Scientist: Two histidines stand out at this site on the target, both on strands, with charged side chains and a flexible chain start nearby. The target is a cytidine deaminase from the Terrabacteria group, an enzyme that converts cytidine to uridine. What should a small helical binder place against such a surface? Here are the two chains.

Target: MLKAHLERAYAPYSGFPVVAMVEAEGESFLGVNVENASFPLSQCAERNAVAAMVLSGKRRIDRVHIYSPKGPIPPCGGCRQVLFEFGSSGTEVVMHGPEGYVVRTLGELLPLGFRL

Starting binder: ASIITIISTIVTSLLWLPPTKKTIKILKKINKIIKKILKKTTKKTTKTSLKTTIKTIEKSLKA

Predicted starting complex, target first:
């Protein structure tokens, strides 16, 4: 069901499609990665899920699920900060793969995350 | 991991599987169990997480 969304990811350069699901304030929001030939312009699945969450009017991440066929893999450093903006050090991130999952908090993934 | 994260993880793991008669039956059974747990739960954050999981299951079954 959710794995079928991997086919909607645009990952021709890496071959690594990812689906993210953000749980926020009673709803869930999906994102897939959207790569760009200019790699710094690529959009990770987690960031796209957050954009959908914000567009829907939600601001608090309660939990994150990330699936990759090569998983469990952690979010990149940039996406950890994107998640932290709307989460907390205690927010749990579940990294799924074909053979199992790993759970870490945002505080474990991004110690001393940036806040203004 | 918290118990509600474990529940969400089990559901999400099942949702990664193809929609077969067996997986749909299991998801429907789990949804009923989660609804029963929700009725007994008083903590607001736990209720919100269980409601999110129920909604995610039902949205996926409609698709």
């Amino acid at each position: 069901m959710l794995k079928a969304h991997l086919e909607r990811a645009y990952a021709p350069y890496s071959g690594f499609p990812v689906v993210a699901m953000v749980e926020a304030e009673g709803e869930s929001f999906l994102g897939v990665n959207v790569e760009n030939a200019s790699f710094p312009l690529s959009q990770c699945a987690e960031r796209n899920a957050v954009a959908a969450m914000v567009l829907s009017g939600k601001r608090r991440i309660d939990r994150v699920h990330i699936y990759s066929p090569k998983g469990p893999i952690p979010p990149c450093g940039g996406c950890r900060q994107v998640l932290f903006e709307f989460g907390s050090s205690g927010t749990e991130v579940v990294m799924h793969g074909p053979e199992g999952y790993v759970v870490r908090t945002l505080g474990e993934l991004l110690p001393l995350g940036f806040r203004l | 991991a918290s118990i509600i994260t474990i529940i969400s993880t089990i559901v999400t793991s099942l949702l990664w599987l193809p929609p077969t008669k067996k997986t749909i039956k299991i998801l429907k059974k789990i949804n009923k169990i989660i609804k029963k747990i929700l009725k007994k739960t008083t903590k607001k954050t736990t209720k919100t997480s269980l409601k999110t999981t129920i909604k995610t299951i039902e949205k996926s079954l409609k698709a």

Colleague: The histidines are H65 and H96 of the target. Around them lie R63, E23 and E92, with M1, L2 and K3 at the chain start. Every structure here is a model and every binding result is computed from such models, so nothing below is a measurement. The starting binder has no reliably predicted placement, so its contacts can't be described.

Scientist: The first edit is T56L, on the binder's helix 3. We can't say what T56 touches in the starting model. True or false: with T56L, the binder is predicted to bind the target less well than the baseline?

Colleague: True, it is predicted to bind less well, so T56 stays. L56 has no dependable placement either, so the contacts can't tell us why.

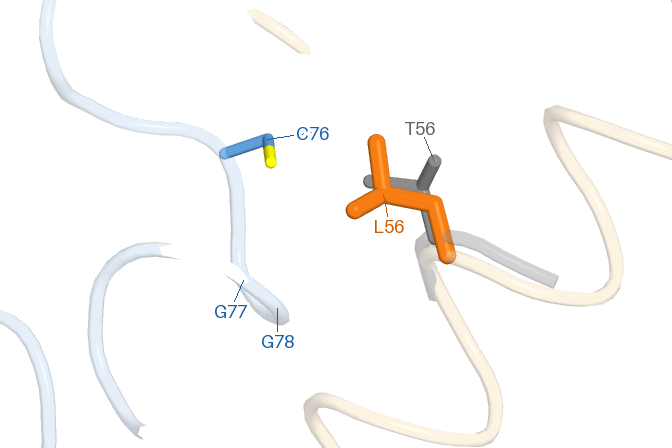
Close-up of T56L near target residues C76, G77 and G78, with the old side chain gray, the new one orange, the target's residues blue, and the old binder laid onto the new pose. These views use one predicted model apiece and draw its polar contacts as dashes; only those that persist from model to model count as bonds in the text.

Scientist: Next is T12V, on helix 1. T12's contacts are equally unknown. What does the edit do to predicted binding?

Colleague: It strengthens it, and T12V joins the baseline. V12 now rests against H65 and H96 of the target. A plausible reason is that a small nonpolar side chain suits the faces of those two rings.

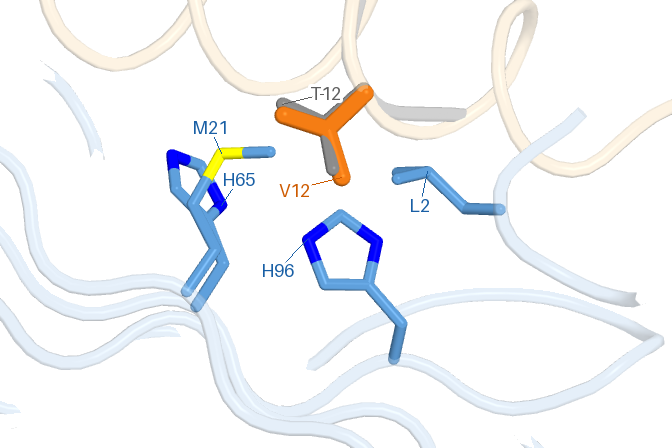
Close-up of T12V with target residues L2, M21, H65 and H96.

Scientist: This step combines V12M/S13N/L15I, all on helix 1. V12 covers target H65 and H96, and S13 only grazes H96. L15 packs against target M1 and L2, and its backbone hydrogen-bonds with theirs. Does the set cost us anything in predicted binding?

Colleague: Yes, some predicted binding is lost, and the baseline stands. None of the three new residues is placed reliably. Longer M12 may fit poorly where V12 sat, but the edits came together, so the blame can't be assigned.

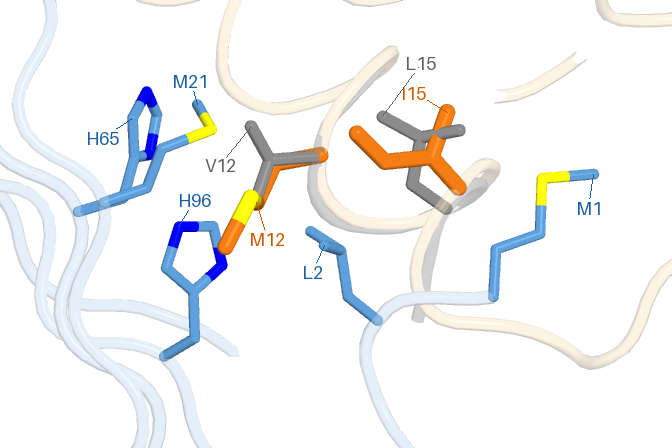
Close-up of V12M and L15I with target residues M1, L2, M21, H65 and H96.

Scientist: Now S2H/P19F/T56S. S2, in the loop before helix 1, hydrogen-bonds to target E92 through both its backbone and its side chain. P19, in the loop after that helix, packs on target M1. T56 packs on target M21 and hydrogen-bonds to S28. Is this variant predicted to be worse at binding than the baseline?

Colleague: Yes, far worse, so all three are dropped. The model no longer places these residues dependably. The larger side chains at 2 and 19 may crowd their surroundings, though no single edit can be singled out.

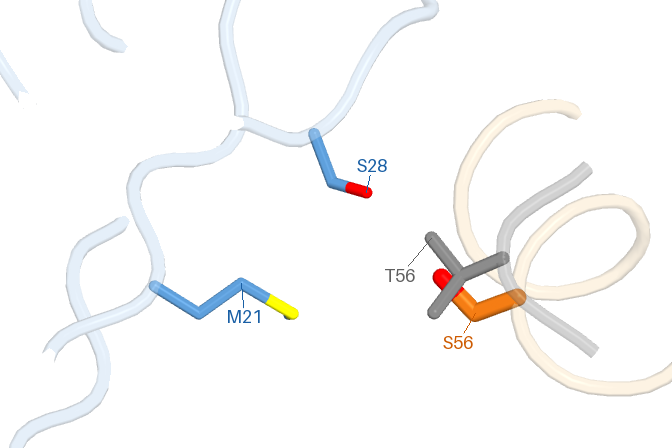
Close-up of T56S with target residues M21 and S28.

Scientist: A single edit, K55N, on helix 3. K55 lies along target E27 and forms a salt bridge with it. True or false: with K55N, the binder is predicted to bind less well than the baseline?

Colleague: False; it is predicted to bind better, and N55 enters the baseline. The salt bridge goes, and N55's side chain hydrogen-bonds to the backbone of target G26 instead. A shorter, uncharged polar side chain may suit this spot better than a long charged one.

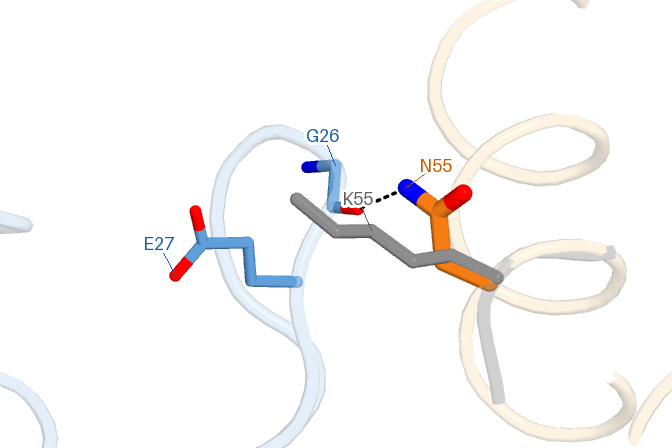
Close-up of K55N with target residues G26 and E27.

Scientist: Back to helix 1 with V12L alone. V12 still packs on target H65 and H96. What does one extra carbon do to predicted binding?

Colleague: It weakens it greatly, so V12 stays. L12 keeps H65 and reaches M21, but loses H96. The likely reason is size: leucine seems too bulky to serve both histidines here.

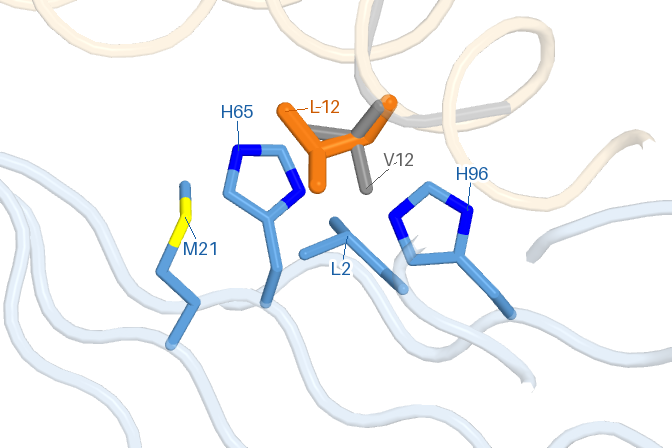
Close-up of V12L with target residues L2, M21, H65 and H96.

Scientist: S8Q, one turn earlier on helix 1. S8 hydrogen-bonds to target E23 and H65 and packs on R63. Does the longer polar side chain cost us any predicted binding?

Colleague: Yes, a large amount, and S8 is kept. Q8 has no trustworthy placement. Glutamine can also hydrogen-bond, so its greater length is the likelier problem.

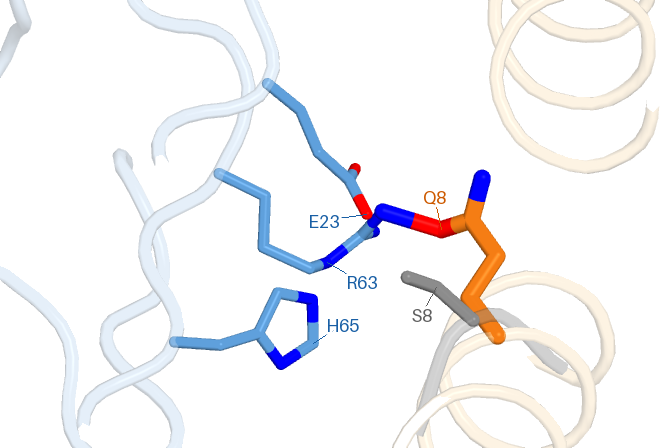
Close-up of S8Q with target residues E23, R63 and H65.

Scientist: I4S/V12L/K59S spans helices 1 and 3. I4 makes slight contact with target R63, V12 covers H65 and H96, and K59 just brushes S28. Is this variant predicted to be worse than the baseline?

Colleague: Yes, far worse, and none of it is carried forward. S4 gains a hydrogen bond to R63, and L12 touches L2, M21 and H65 but not H96. S59 holds no steady contact. Elsewhere, L15 gains M1 while A1 loses V103. V12L alone already did great predicted harm, so it probably contributes; the other two remain unresolved.

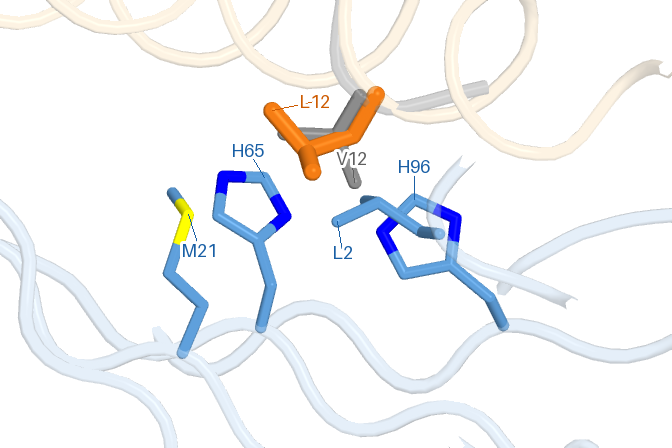
Close-up of V12L, from the step that also carries I4S and K59S, with target residues L2, M21, H65 and H96.

Scientist: A1V/L17Q/K59H. A1, at the binder's start, packs on target V103. L17, in the loop after helix 1, pairs with M1 backbone to backbone, and K59 barely meets S28. True or false: the binder is now predicted to bind less well than the baseline?

Colleague: True, it is predicted to bind less well, so the set is dropped. V1 still packs on V103 and Q17 keeps its backbone pairing. H59 has no steady contact, and S49 loses its hydrogen bond to R63. These changes don't show which edit is responsible.

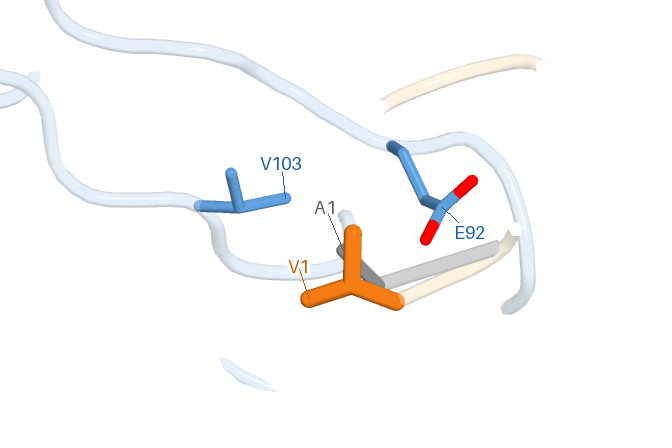
Close-up of A1V with target residues E92 and V103.

Scientist: I4R/S8N/L61M. I4 lightly touches target R63, S8 has its hydrogen bonds to E23 and H65 plus packing on R63, and L61, on helix 3, has no steady contact. What does this do to predicted binding?

Colleague: It weakens it greatly, and the baseline is unchanged. None of the new residues is placed with confidence. R4 would put positive charge near positive R63, which may repel, but S8N could matter just as much.

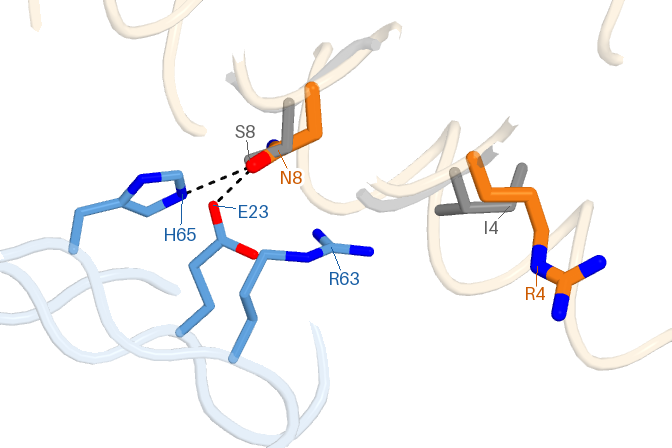
Close-up of I4R and S8N with target residues E23, R63 and H65.

Scientist: I4W/L17E/I34L. I4 has that slight contact with target R63, L17 has its backbone pairing with M1, and I34, on helix 2, touches nothing steadily. Does this cost us any predicted binding?

Colleague: No, it gains predicted binding, and all three edits join the baseline. The edited residues keep the contacts they had. Elsewhere, S8 adds a hydrogen bond to R63, and W16 adds backbone pairing with M1 and K3. The contacts don't reveal which edit helps.

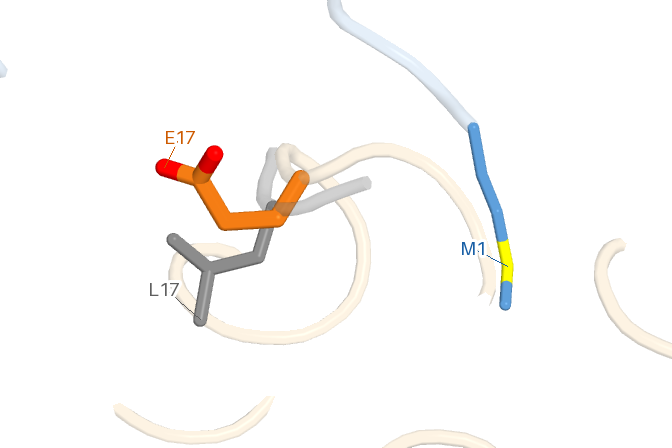
Close-up of L17E with target residue M1.

Scientist: K43N/K47R/T56F. K43, in a loop, and K47, on helix 3, have no steady target contact. T56 packs on target M21 and hydrogen-bonds to S28. Is the variant predicted to be worse than the baseline?

Colleague: No, it is predicted to be better, and the set is carried forward. F56 gives up S28 but covers both L2 and M21. W16 gains backbone pairing with L2, while L15 loses L2, P19 loses M1 and T52 loses E27. The broad nonpolar ring at 56 is a reasonable explanation, though not an isolated one.

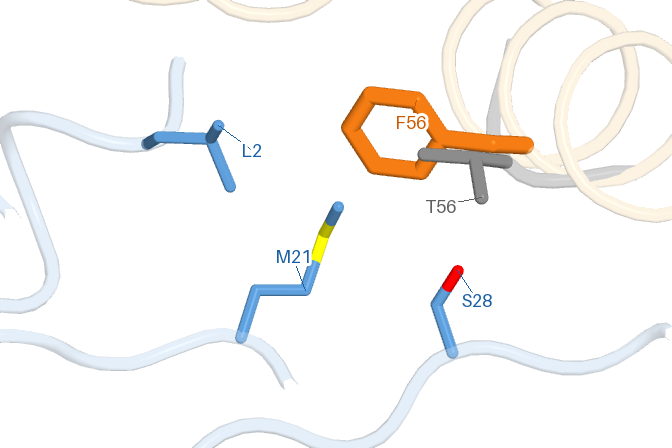
Close-up of T56F with target residues L2, M21 and S28.

Scientist: W4I/N55K/F56T brings back three earlier residues. W4 barely meets target R63, N55 hydrogen-bonds to G26's backbone, and F56 covers L2 and M21. True or false: predicted binding falls below the baseline?

Colleague: True, and by a large margin, so the set is rejected. K55 regains its salt bridge with E27, and T56 packs on M21 and hydrogen-bonds to S28. I4 still only grazes R63. L15 gains L2, and P19 and L27 gain M1, but T9 loses H96 and W16 loses backbone pairing with M1 and L2. Losing F56's nonpolar cover may contribute, but the three effects can't be separated.

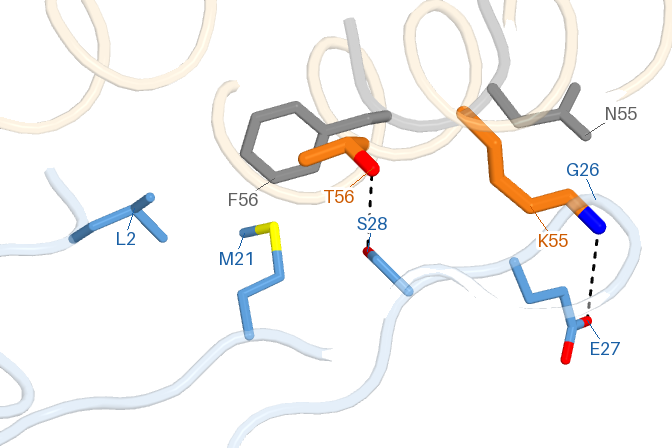
Close-up of N55K and F56T with target residues L2, M21, G26, E27 and S28.

Scientist: S8T/E17T/P19T. S8 hydrogen-bonds to target E23 and H65 and packs on R63. E17 pairs with M1 through the backbone and forms a salt bridge with K3, and P19 lightly touches M1. What happens to predicted binding?

Colleague: It weakens greatly, so the baseline stays. The new residues have no reliable placement. T17 has no charge to offer K3, a possible part of the loss alongside the changes at 8 and 19.

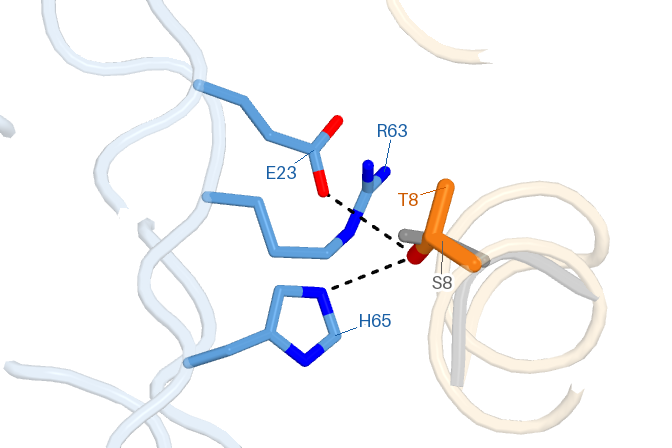
Close-up of S8T with target residues E23, R63 and H65.

Scientist: S8T/V12T/F56T. S8 serves target E23, H65 and R63, V12 packs on H65 and H96, and F56 on L2 and M21. Does this set cost us predicted binding?

Colleague: Yes, a great deal, and it goes no further. T8 keeps only a hydrogen bond to R63. T12 still packs on both histidines, and T56 swaps L2 for a hydrogen bond to S28. L15 gains L2, W16 gains H96 and P19 gains M1, but A1 loses V103 and S2 loses both hydrogen bonds to E92. T8's extra bulk may disturb the polar cluster, but the loss is shared among three edits.

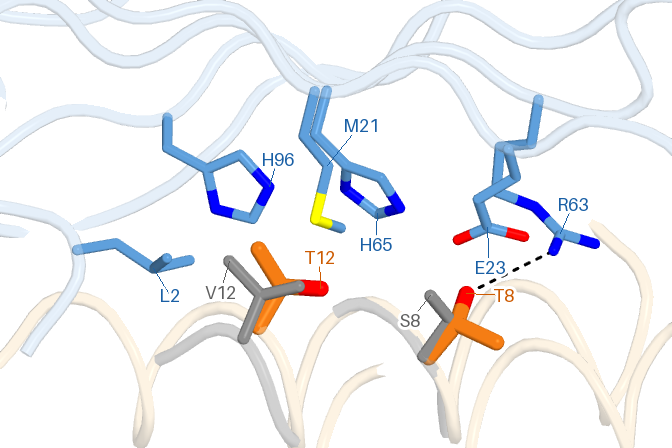
Close-up of S8T and V12T with target residues L2, M21, E23, R63, H65 and H96.

Scientist: A1V/W4L/S13V. A1 packs on target V103, W4 slightly touches R63, and S13 slightly touches H96. Is this variant predicted to be worse than the baseline?

Colleague: No, it is predicted to be about equivalent, so it doesn't replace the baseline. All three positions keep the same contacts. T52 gains E27 and T9 loses H96. With so little change at the edited positions, similar binding is unsurprising.

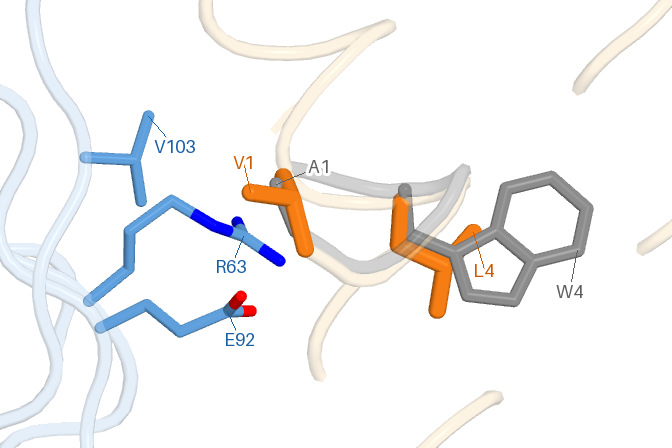
Close-up of A1V and W4L with target residues R63, E92 and V103.

Scientist: Which design is the overall best, then?

Colleague: The baseline formed by K43N/K47R/T56F, which also carries T12V, K55N and I4W/L17E/I34L. It is predicted to bind far better than the start, with a confidently modelled interface.

Best binder: ASIWTIISTIVVSLLWEPPTKKTIKILKKINKILKKILKKTTNKTTRTSLKTTINFIEKSLKA

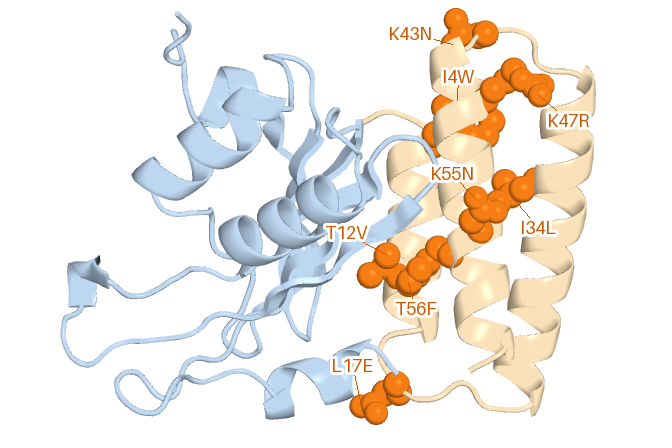
The whole final complex, with the target pale blue, the binder pale orange, and the side chains that differ from the start as orange spheres.

Scientist: So what does this target want from a binder?

Colleague: The predictions favor a small, close-fitting helix 1. Keep serine at 8 for target E23, R63 and H65: glutamine alone is predicted to do great harm, and asparagine and threonine appear only in losing sets. Keep valine at 12 for H65 and H96. It beats threonine, and leucine alone is much worse.

On helix 3, asparagine at 55 is favored over lysine, despite lysine's salt bridge with E27. At 56, phenylalanine is favored for covering L2 and M21, but only within a group of edits; leucine failed there in the starting design.

In the loop after helix 1, a glutamate at 17 can pair with K3, though its benefit is not isolated. W16 packs on L2, K3, L6, V19 and Y67 of the target, and T5 and T9 also sit in the interface; none of these three was edited, so keeping them is caution. Position 1 seems to accept alanine or valine, and 4 tryptophan or leucine, judging by one grouped edit. Above all, avoid bulk at 8 and 12, and don't judge a design by a single gained salt bridge or hydrogen bond.